# Tuning a helical minibinder against a bacterial DUF2505 protein

The surface this 79-residue minibinder covers on its target, a bacterial DUF2505 family protein, is largely hydrophobic. Two helical stretches and their adjoining loops flank a few strand residues, with some charged side chains at one edge.

Target sequence: MAQVTLRNPLDCSPEAYFEGCLFDEAYSTRLFKDVLKFPGVEVLELKKEGDLWRRRVKVMPPMTGIPGPVKKMVGDSMSYIEDGTYDVKAKRYKYTVIPSTAAEKTKTQGEAWCEVENGKTVLVTKFSIDVKVMMIGGMIEDKILADLRASLDQATPFIASFTAEKGLR

Starting binder: MMYYLTLLTQSDEEIDKLIKELKKELKEVEKEMKKYDTDDDEYIELKRRKDEIEEIISILEILKRAREAEKGKKKKKKN

Computed backbone of the complex, before any changes:
Amino acid sequence: MAQVTLRNPLDCSPEAYFEGCLFDEAYSTRLFKDVLKFPGVEVLELKKEGDLWRRRVKVMPPMTGIPGPVKKMVGDSMSYIEDGTYDVKAKRYKYTVIPSTAAEKTKTQGEAWCEVENGKTVLVTKFSIDVKVMMIGGMIEDKILADLRASLDQATPFIASFTAEKGLR
Amino acid sequence: MMYYLTLLTQSDEEIDKLIKELKKELKEVEKEMKKYDTDDDEYIELKRRKDEIEEIISILEILKRAREAEKGKKKKKKN
Repeated sequence: MAQVTLRNPLDCSPEAYFEGCLFDEAYSTRLFKDVLKFPGVEVLELKKEGDLWRRRVKVMPPMTGIPGPVKKMVGDSMSYIEDGTYDVKAKRYKYTVIPSTAAEKTKTQGEAWCEVENGKTVLVTKFSIDVKVMMIGGMIEDKILADLRASLDQATPFIASFTAEKGLR
Repeated sequence: MMYYLTLLTQSDEEIDKLIKELKKELKEVEKEMKKYDTDDDEYIELKRRKDEIEEIISILEILKRAREAEKGKKKKKKN
């Protein structure tokens, strides 16, 4: 089992991020397709009702740079679903990531919230992954966590531009 | 790197075939690297490809060892 806590500055309020970006279909579509260059993204559910909002997004990650023999083996079948719940009062988002393959061997838990650091709003993301395979689970866990860090770092300037574009604060 | 999870579902026979194909590609990359100086952009990209291929081979070889170790444990507990 591996875990990270990632911190990314925001130029907007927590509400502008969670309610204005995370729970906006165009935000998710543009993040994955245009910023992260995923070949596929499908927003399965955005339900903004009551105190617990629901978000489900299916994505097909890129295979750029994958060795040819591995790409041939994987084909077009790799996807995952992010399944999350936003607590409107607590301003905390909790989620899991469910891969299309090896799902029974893979457990994830994610959580995101905001803090103030030196007068600046910071998005805090805590994510854990357990790949239940003897000897190599940790190697695969580390690769997945590195991708998460890179994705959040790429998302940070996009959040700023998207909120500015939409007039969100 | 989510594609690394797909490796976990391959049979030992499929893993053996994949390792063989990756080793073939590795030798082709190493041969191509000899055409460039180590500070050339082409060499740097080929080095990145070589390193990724080697890492995947290592993961696959370790996966096979892990599967064999699990079989040995089950045999000892049963006996």

All structures and binding effects here are computed, not measured, and could be mistaken. Each candidate adds binder mutations to the current lead, the best design so far, and is compared with it.

## The binder's N-terminal end

What does M1S+Y4L do at the start of the chain?

Prediction: The pair is computed to be favorable and becomes the current lead. Binder Ser1 keeps methionine's backbone hydrogen bond to target Asp147 and adds another through its hydroxyl. In helix 1, Leu4 meets target Ile140 and Lys143, as tyrosine did. The added bond may help, but the mutations are not separated.

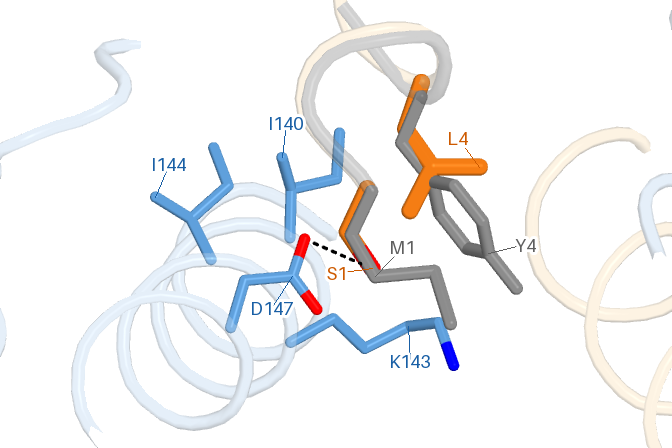
M1S+Y4L beside target Ile140, Lys143, Ile144 and Asp147, with old side chains gray, new ones orange and target residues blue. Only one of the repeated predictions is pictured each time, with dashes for its possible hydrogen bonds; the text goes by what most predictions agree on, which may be fewer bonds.

How does Y3D+R65A, in helices 1 and 3, fare?

Prediction: It is a far poorer predicted binder, with no reliable pose. In the lead, Tyr3 rests against target Ile66 and Val70, and Arg65 against target Met135. Burying aspartate's charge among hydrophobic groups is a plausible cause, though losing the arginine could contribute.

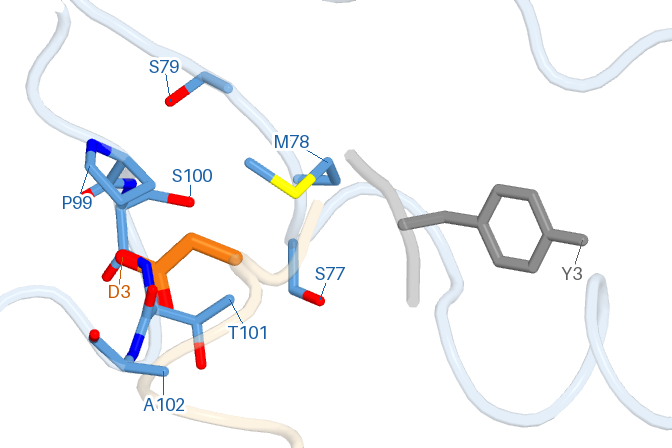
Y3D, overlaid on the lead's pose, near target Met78, Pro99 and Thr101.

## The target's proline loop and strands

What about Q10N+L22I, in the loop after helix 1 and in helix 2?

Prediction: This candidate is less likely to bind, by the model. The shorter Asn10 only grazes target Met73. Ile22 keeps leucine's partners, target Pro67, Pro69 and Val70, but binder Glu52 loses Pro67 and its salt bridge to target Lys143. Isoleucine's branching may shift the local fit.

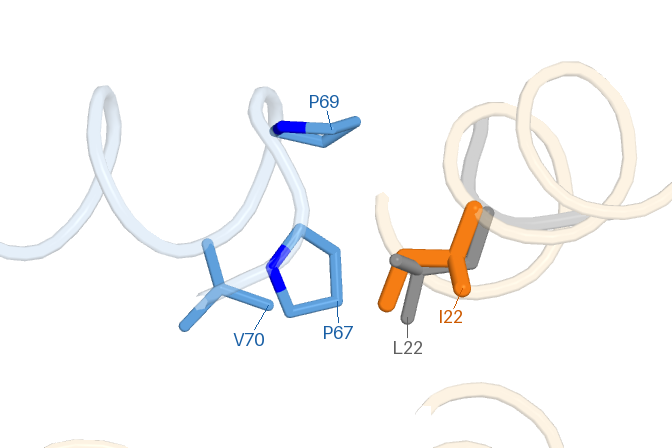
L22I with target Pro67, Pro69 and Val70.

Does removing charges from helix 3 with E52Q+K73A matter?

Prediction: The swap is predicted to be tolerated, without gain. Gln52 stays on target Pro67 and trades the Lys143 salt bridge for a hydrogen bond to the backbone of target Gly65. Ala73 gives up only a marginal contact with target Met134.

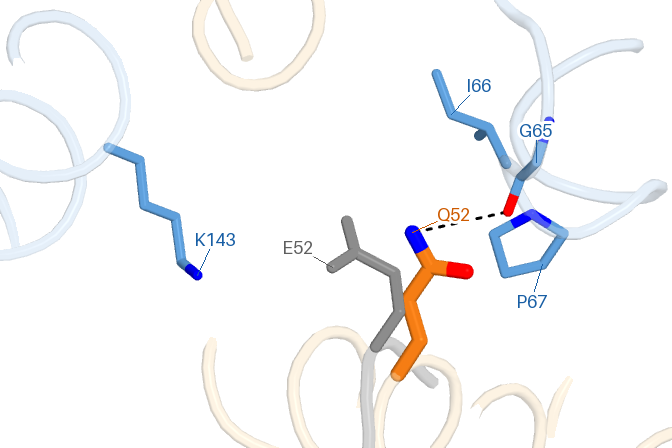
E52Q among target Gly65, Ile66, Pro67 and Lys143.

How does helix 1 take M2I+L5F?

Prediction: The result is computed to be unfavorable. Ile2 retains target Met78, Tyr80 and Ile144 and adds Pro61. Phe5 extends leucine's contacts with target Pro99 and Val131 to Ala102, Thr106 and Ile140, while binder Ser1 leaves Ile144. The ring may crowd this site despite touching more of it.

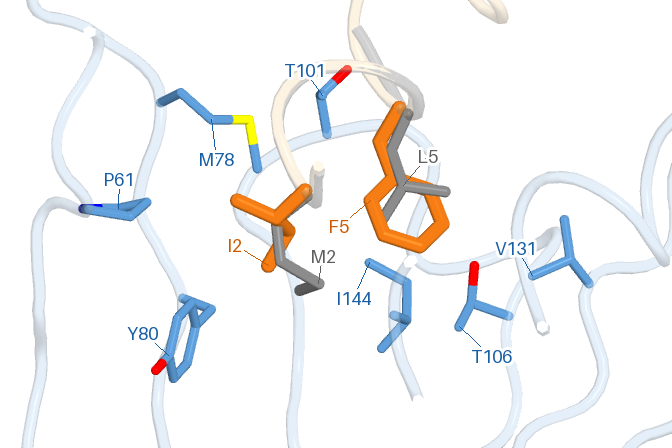
M2I+L5F near target Met78, Tyr80, Thr106, Val131 and Ile144.

What comes of I53M+L63V in helix 3?

Prediction: Predicted binding is essentially unchanged. Met53 replaces isoleucine against target Pro67. The smaller Val63 nearly loses target Ile136, but binder Ile59 picks it up, perhaps compensating.

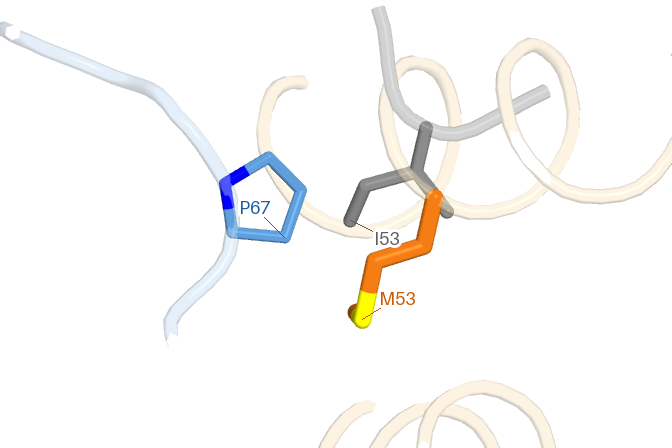
I53M beside target Pro67.

What if Y3V+L22W shrinks a helix 1 side chain and enlarges one in helix 2?

Prediction: The combination is predicted to be damaging. Val3 leaves target Ile66 and Val70 for Pro61 and Met63, while Trp22 gains Ile66 and loses Pro69. Binder Ser1 also loses its side-chain bond to target Asp147, suggesting that helix 1 settles differently.

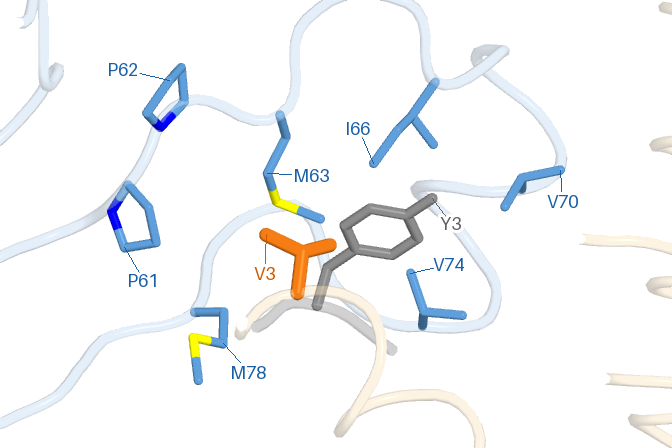
Y3V amid target Pro61, Met63, Ile66 and Val70.

## The face of binder helix 1

Is there room for the larger rings of M2Y+Y3W?

Prediction: This candidate is about as likely to bind as the lead, by the model. Both residues keep their partners, with Tyr2 adding target Val97 and Trp3 adding target Met63. An aromatic at position 3 seems to preserve the cover over target Ile66 and Val70.

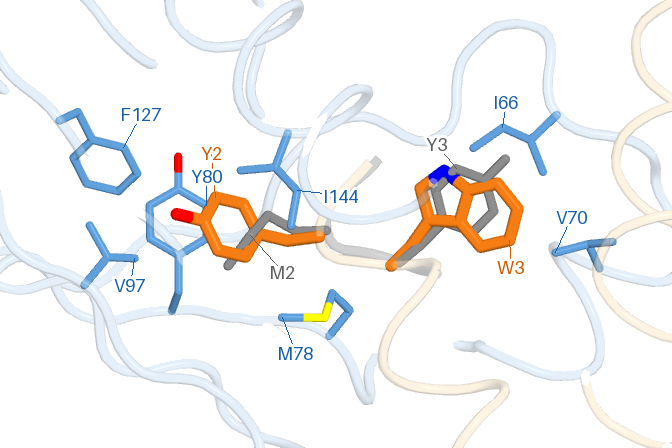
M2Y+Y3W with target Ile66, Val70, Met78, Tyr80 and Val97.

And M2F+L7K, on the same helix?

Prediction: The pair is computed to be strongly unfavorable, and no dependable pose emerges. In the lead, Met2 meets target Met78, Tyr80 and Ile144, and Leu7 meets target Met73. Since tyrosine fits at position 2, the likelier culprit is lysine's charge on a hydrophobic contact.

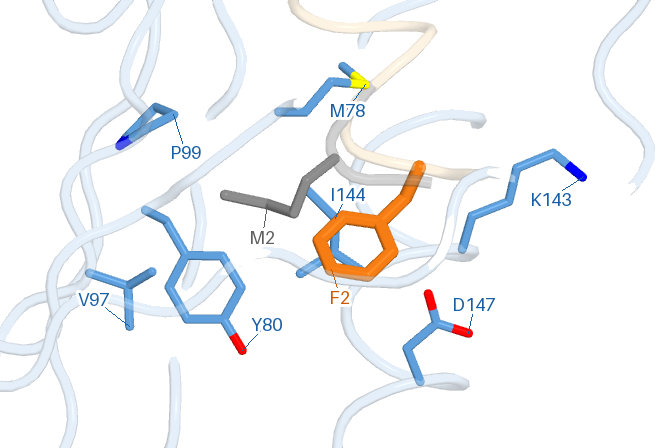
M2F near target Met78, Tyr80, Val97 and Ile144.

Where does M2K+I56M, in helices 1 and 3, leave the design?

Prediction: It is a poorer predicted binder. Lys2 keeps methionine's partners, and Met56 stays on target Pro67 and Val70. However, binder Tyr3 loses Val70, Leu7 loses target Met73, and Glu52 loses Pro67. A charge in nonpolar surroundings may be costly, as may reshaping position 56.

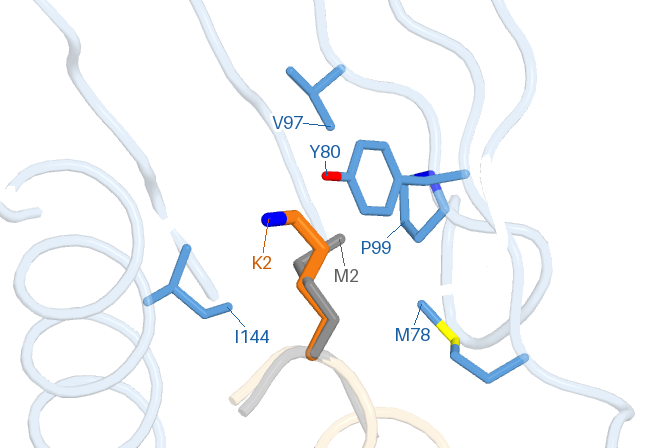
M2K beside target Met78, Tyr80 and Ile144.

What happens with L8A+L22F, in helices 1 and 2?

Prediction: The model makes this candidate less likely to bind. Leu8 nestles against target Ala102, Val133 and Ile140, whereas alanine scarcely reaches that patch and probably leaves a gap. Phe22, like tryptophan, exchanges target Pro69 for Ile66, so either mutation could be responsible.

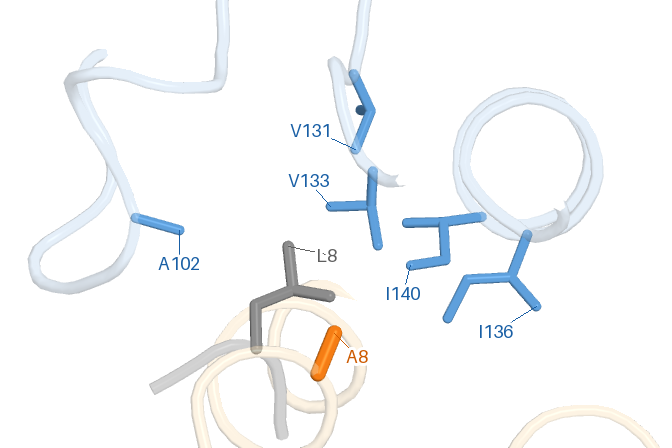
L8A facing target Ala102, Val133 and Ile140.

How do helices 1 and 3 respond to L4N+I53V?

Prediction: These mutations are predicted to be damaging. Polar Asn4 keeps target Lys143 but loses Ile140, and binder Ser1 loses its side-chain bond to target Asp147. Val53 still touches target Pro67, so the lost hydrophobic contact at position 4 is the stronger suspect.

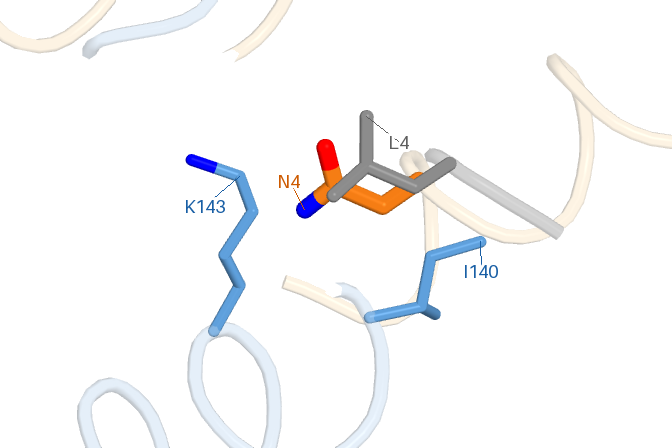
L4N with target Ile140 and Lys143.

What is the effect of S1G+E28R, at the N-terminus and in helix 2?

Prediction: The change is computed to be neutral. Gly1 keeps only the backbone bond to target Asp147, and position 28 has no lasting target contact with either charge. Serine's hydroxyl therefore looks dispensable, which weakens it as an explanation for the gain from M1S+Y4L.

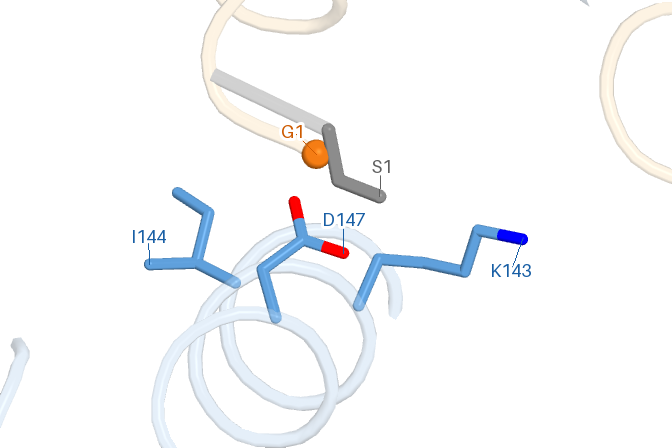
S1G near target Lys143, Ile144 and Asp147.

Does M2A+A66V, in helices 1 and 3, shift the balance?

Prediction: It is predicted to be tolerated, no better or worse. Ala2 keeps target Met78 but loses Tyr80 and Ile144, while Val66 holds alanine's place on target Met134 and Met135. Binder Leu5 and Ile59 gain target Ile140 and Ile136, respectively, possibly offsetting the loss.

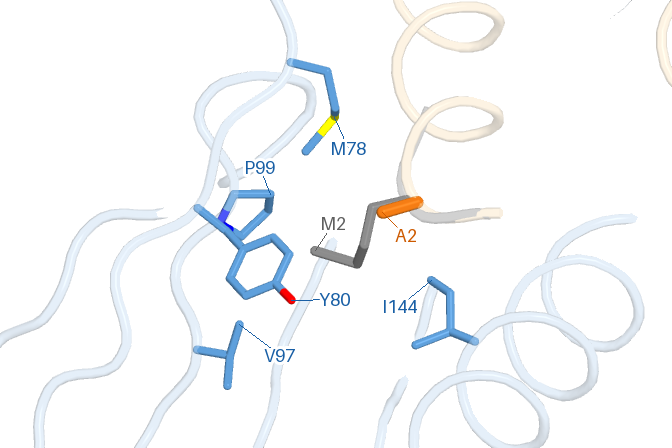
M2A facing target Met78, Tyr80 and Ile144.

## Binder helices 2 and 3

What does E21Y+I59K do, with a mutation in each helix?

Prediction: This candidate is far less likely to bind, by the model, which cannot place it with confidence. In the lead, Glu21 touches target Pro69 and Ile59 touches target Met139. Lysine would bring charge to a hydrophobic patch near target Lys143, a plausible penalty, though the bulky tyrosine may contribute.

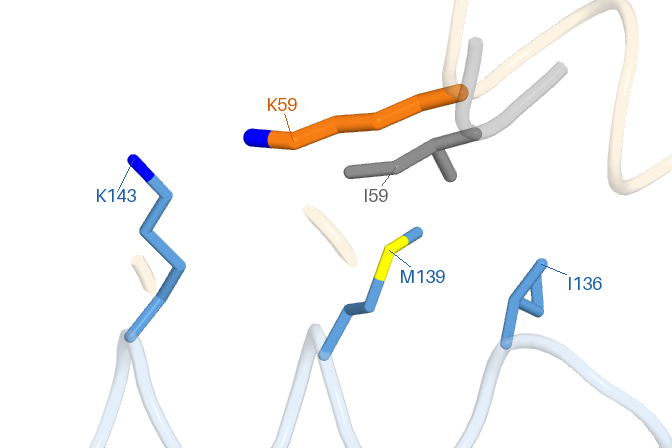
I59K near target Ile136, Met139 and Lys143.

How about E21S+I53M, in the same helices?

Prediction: Its predicted binding is on a par with the lead's. Ser21 still touches target Pro69, and Met53 again meets target Pro67. Glutamate's charge appears unnecessary here.

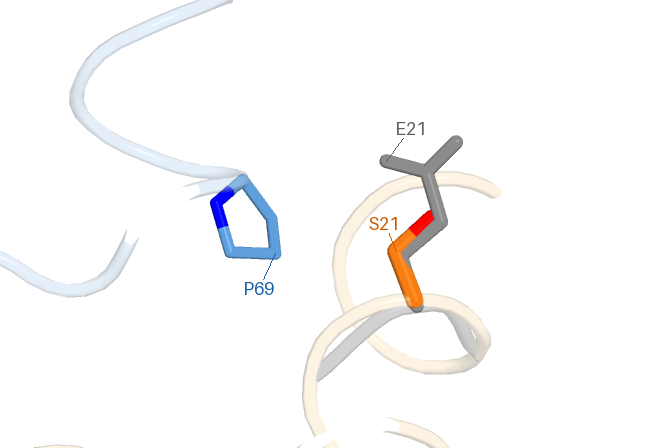
E21S beside target Pro69.

What follows when L7F+E52V alters helices 1 and 3?

Prediction: The pair is predicted to be advantageous and becomes the current lead. Phe7 keeps target Met73 and also reaches Val70. Val52 stays on target Pro67, giving up the Lys143 salt bridge. Both plausibly improve the hydrophobic fit, though neither is tested alone.

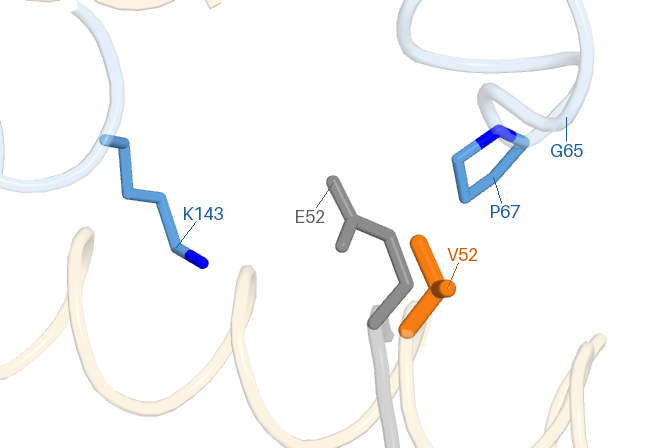
E52V with target Gly65, Pro67 and Lys143.

What does I62Q+A69I change further along helix 3?

Prediction: It is computed to make little difference, so the lead stays. Gln62 retains target Met135 and Ile136 but loses Met139, while Ile69 makes fuller contact with target Met134 than alanine does. The effects may cancel or both be small.

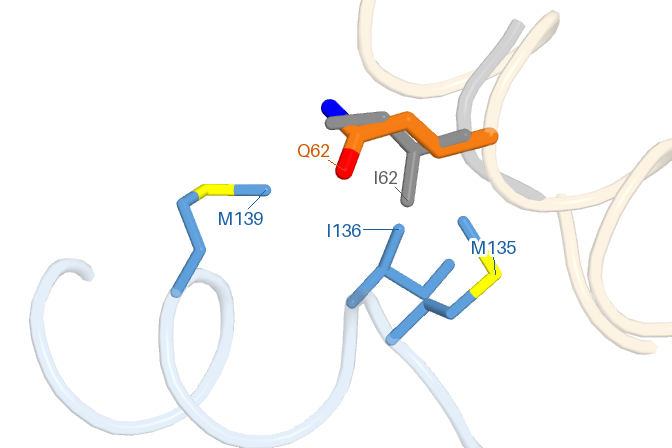
I62Q against target Met135, Ile136 and Met139.

## The whole interface

The best design carries M1S+Y4L+L7F+E52V. It has a confidently modelled interface and is a far better predicted binder than the starting design.

Final binder: SMYLLTFLTQSDEEIDKLIKELKKELKEVEKEMKKYDTDDDEYIELKRRKDVIEEIISILEILKRAREAEKGKKKKKKN

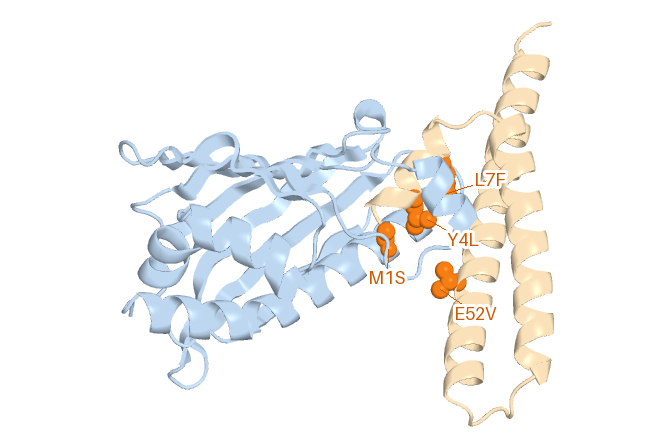
The final complex, with the target pale blue, the binder pale orange and side chains that differ from the start as orange spheres.

With mutations tested in pairs, preferences at single positions remain inferences. The predictions favor a hydrophobic face on binder helix 1: an aromatic at 3 over target Ile66 and Val70, leucine at 4 against Ile140, leucine at 5 by Pro99 and Val131, phenylalanine at 7 across Val70 and Met73, and leucine at 8 by Ala102 and Val133. Position 1 can be small, bonding to target Asp147 through its backbone, and position 2 accepts methionine, tyrosine or alanine.

Around target Pro67, the predictions favor nonpolar side chains at binder 22, 52, 53 and 56, with every replacement of Leu22 appearing in a poorer candidate. They also favor keeping binder Ile59 near target Ile136. In the final model, binder Glu55 forms a salt bridge with target Lys143, while the one from position 52 looks expendable.

The predictions argue against charges at binder 2, 3, 7 and 59, a polar residue at 4, a small one at 8, and large rings at 5 or 22.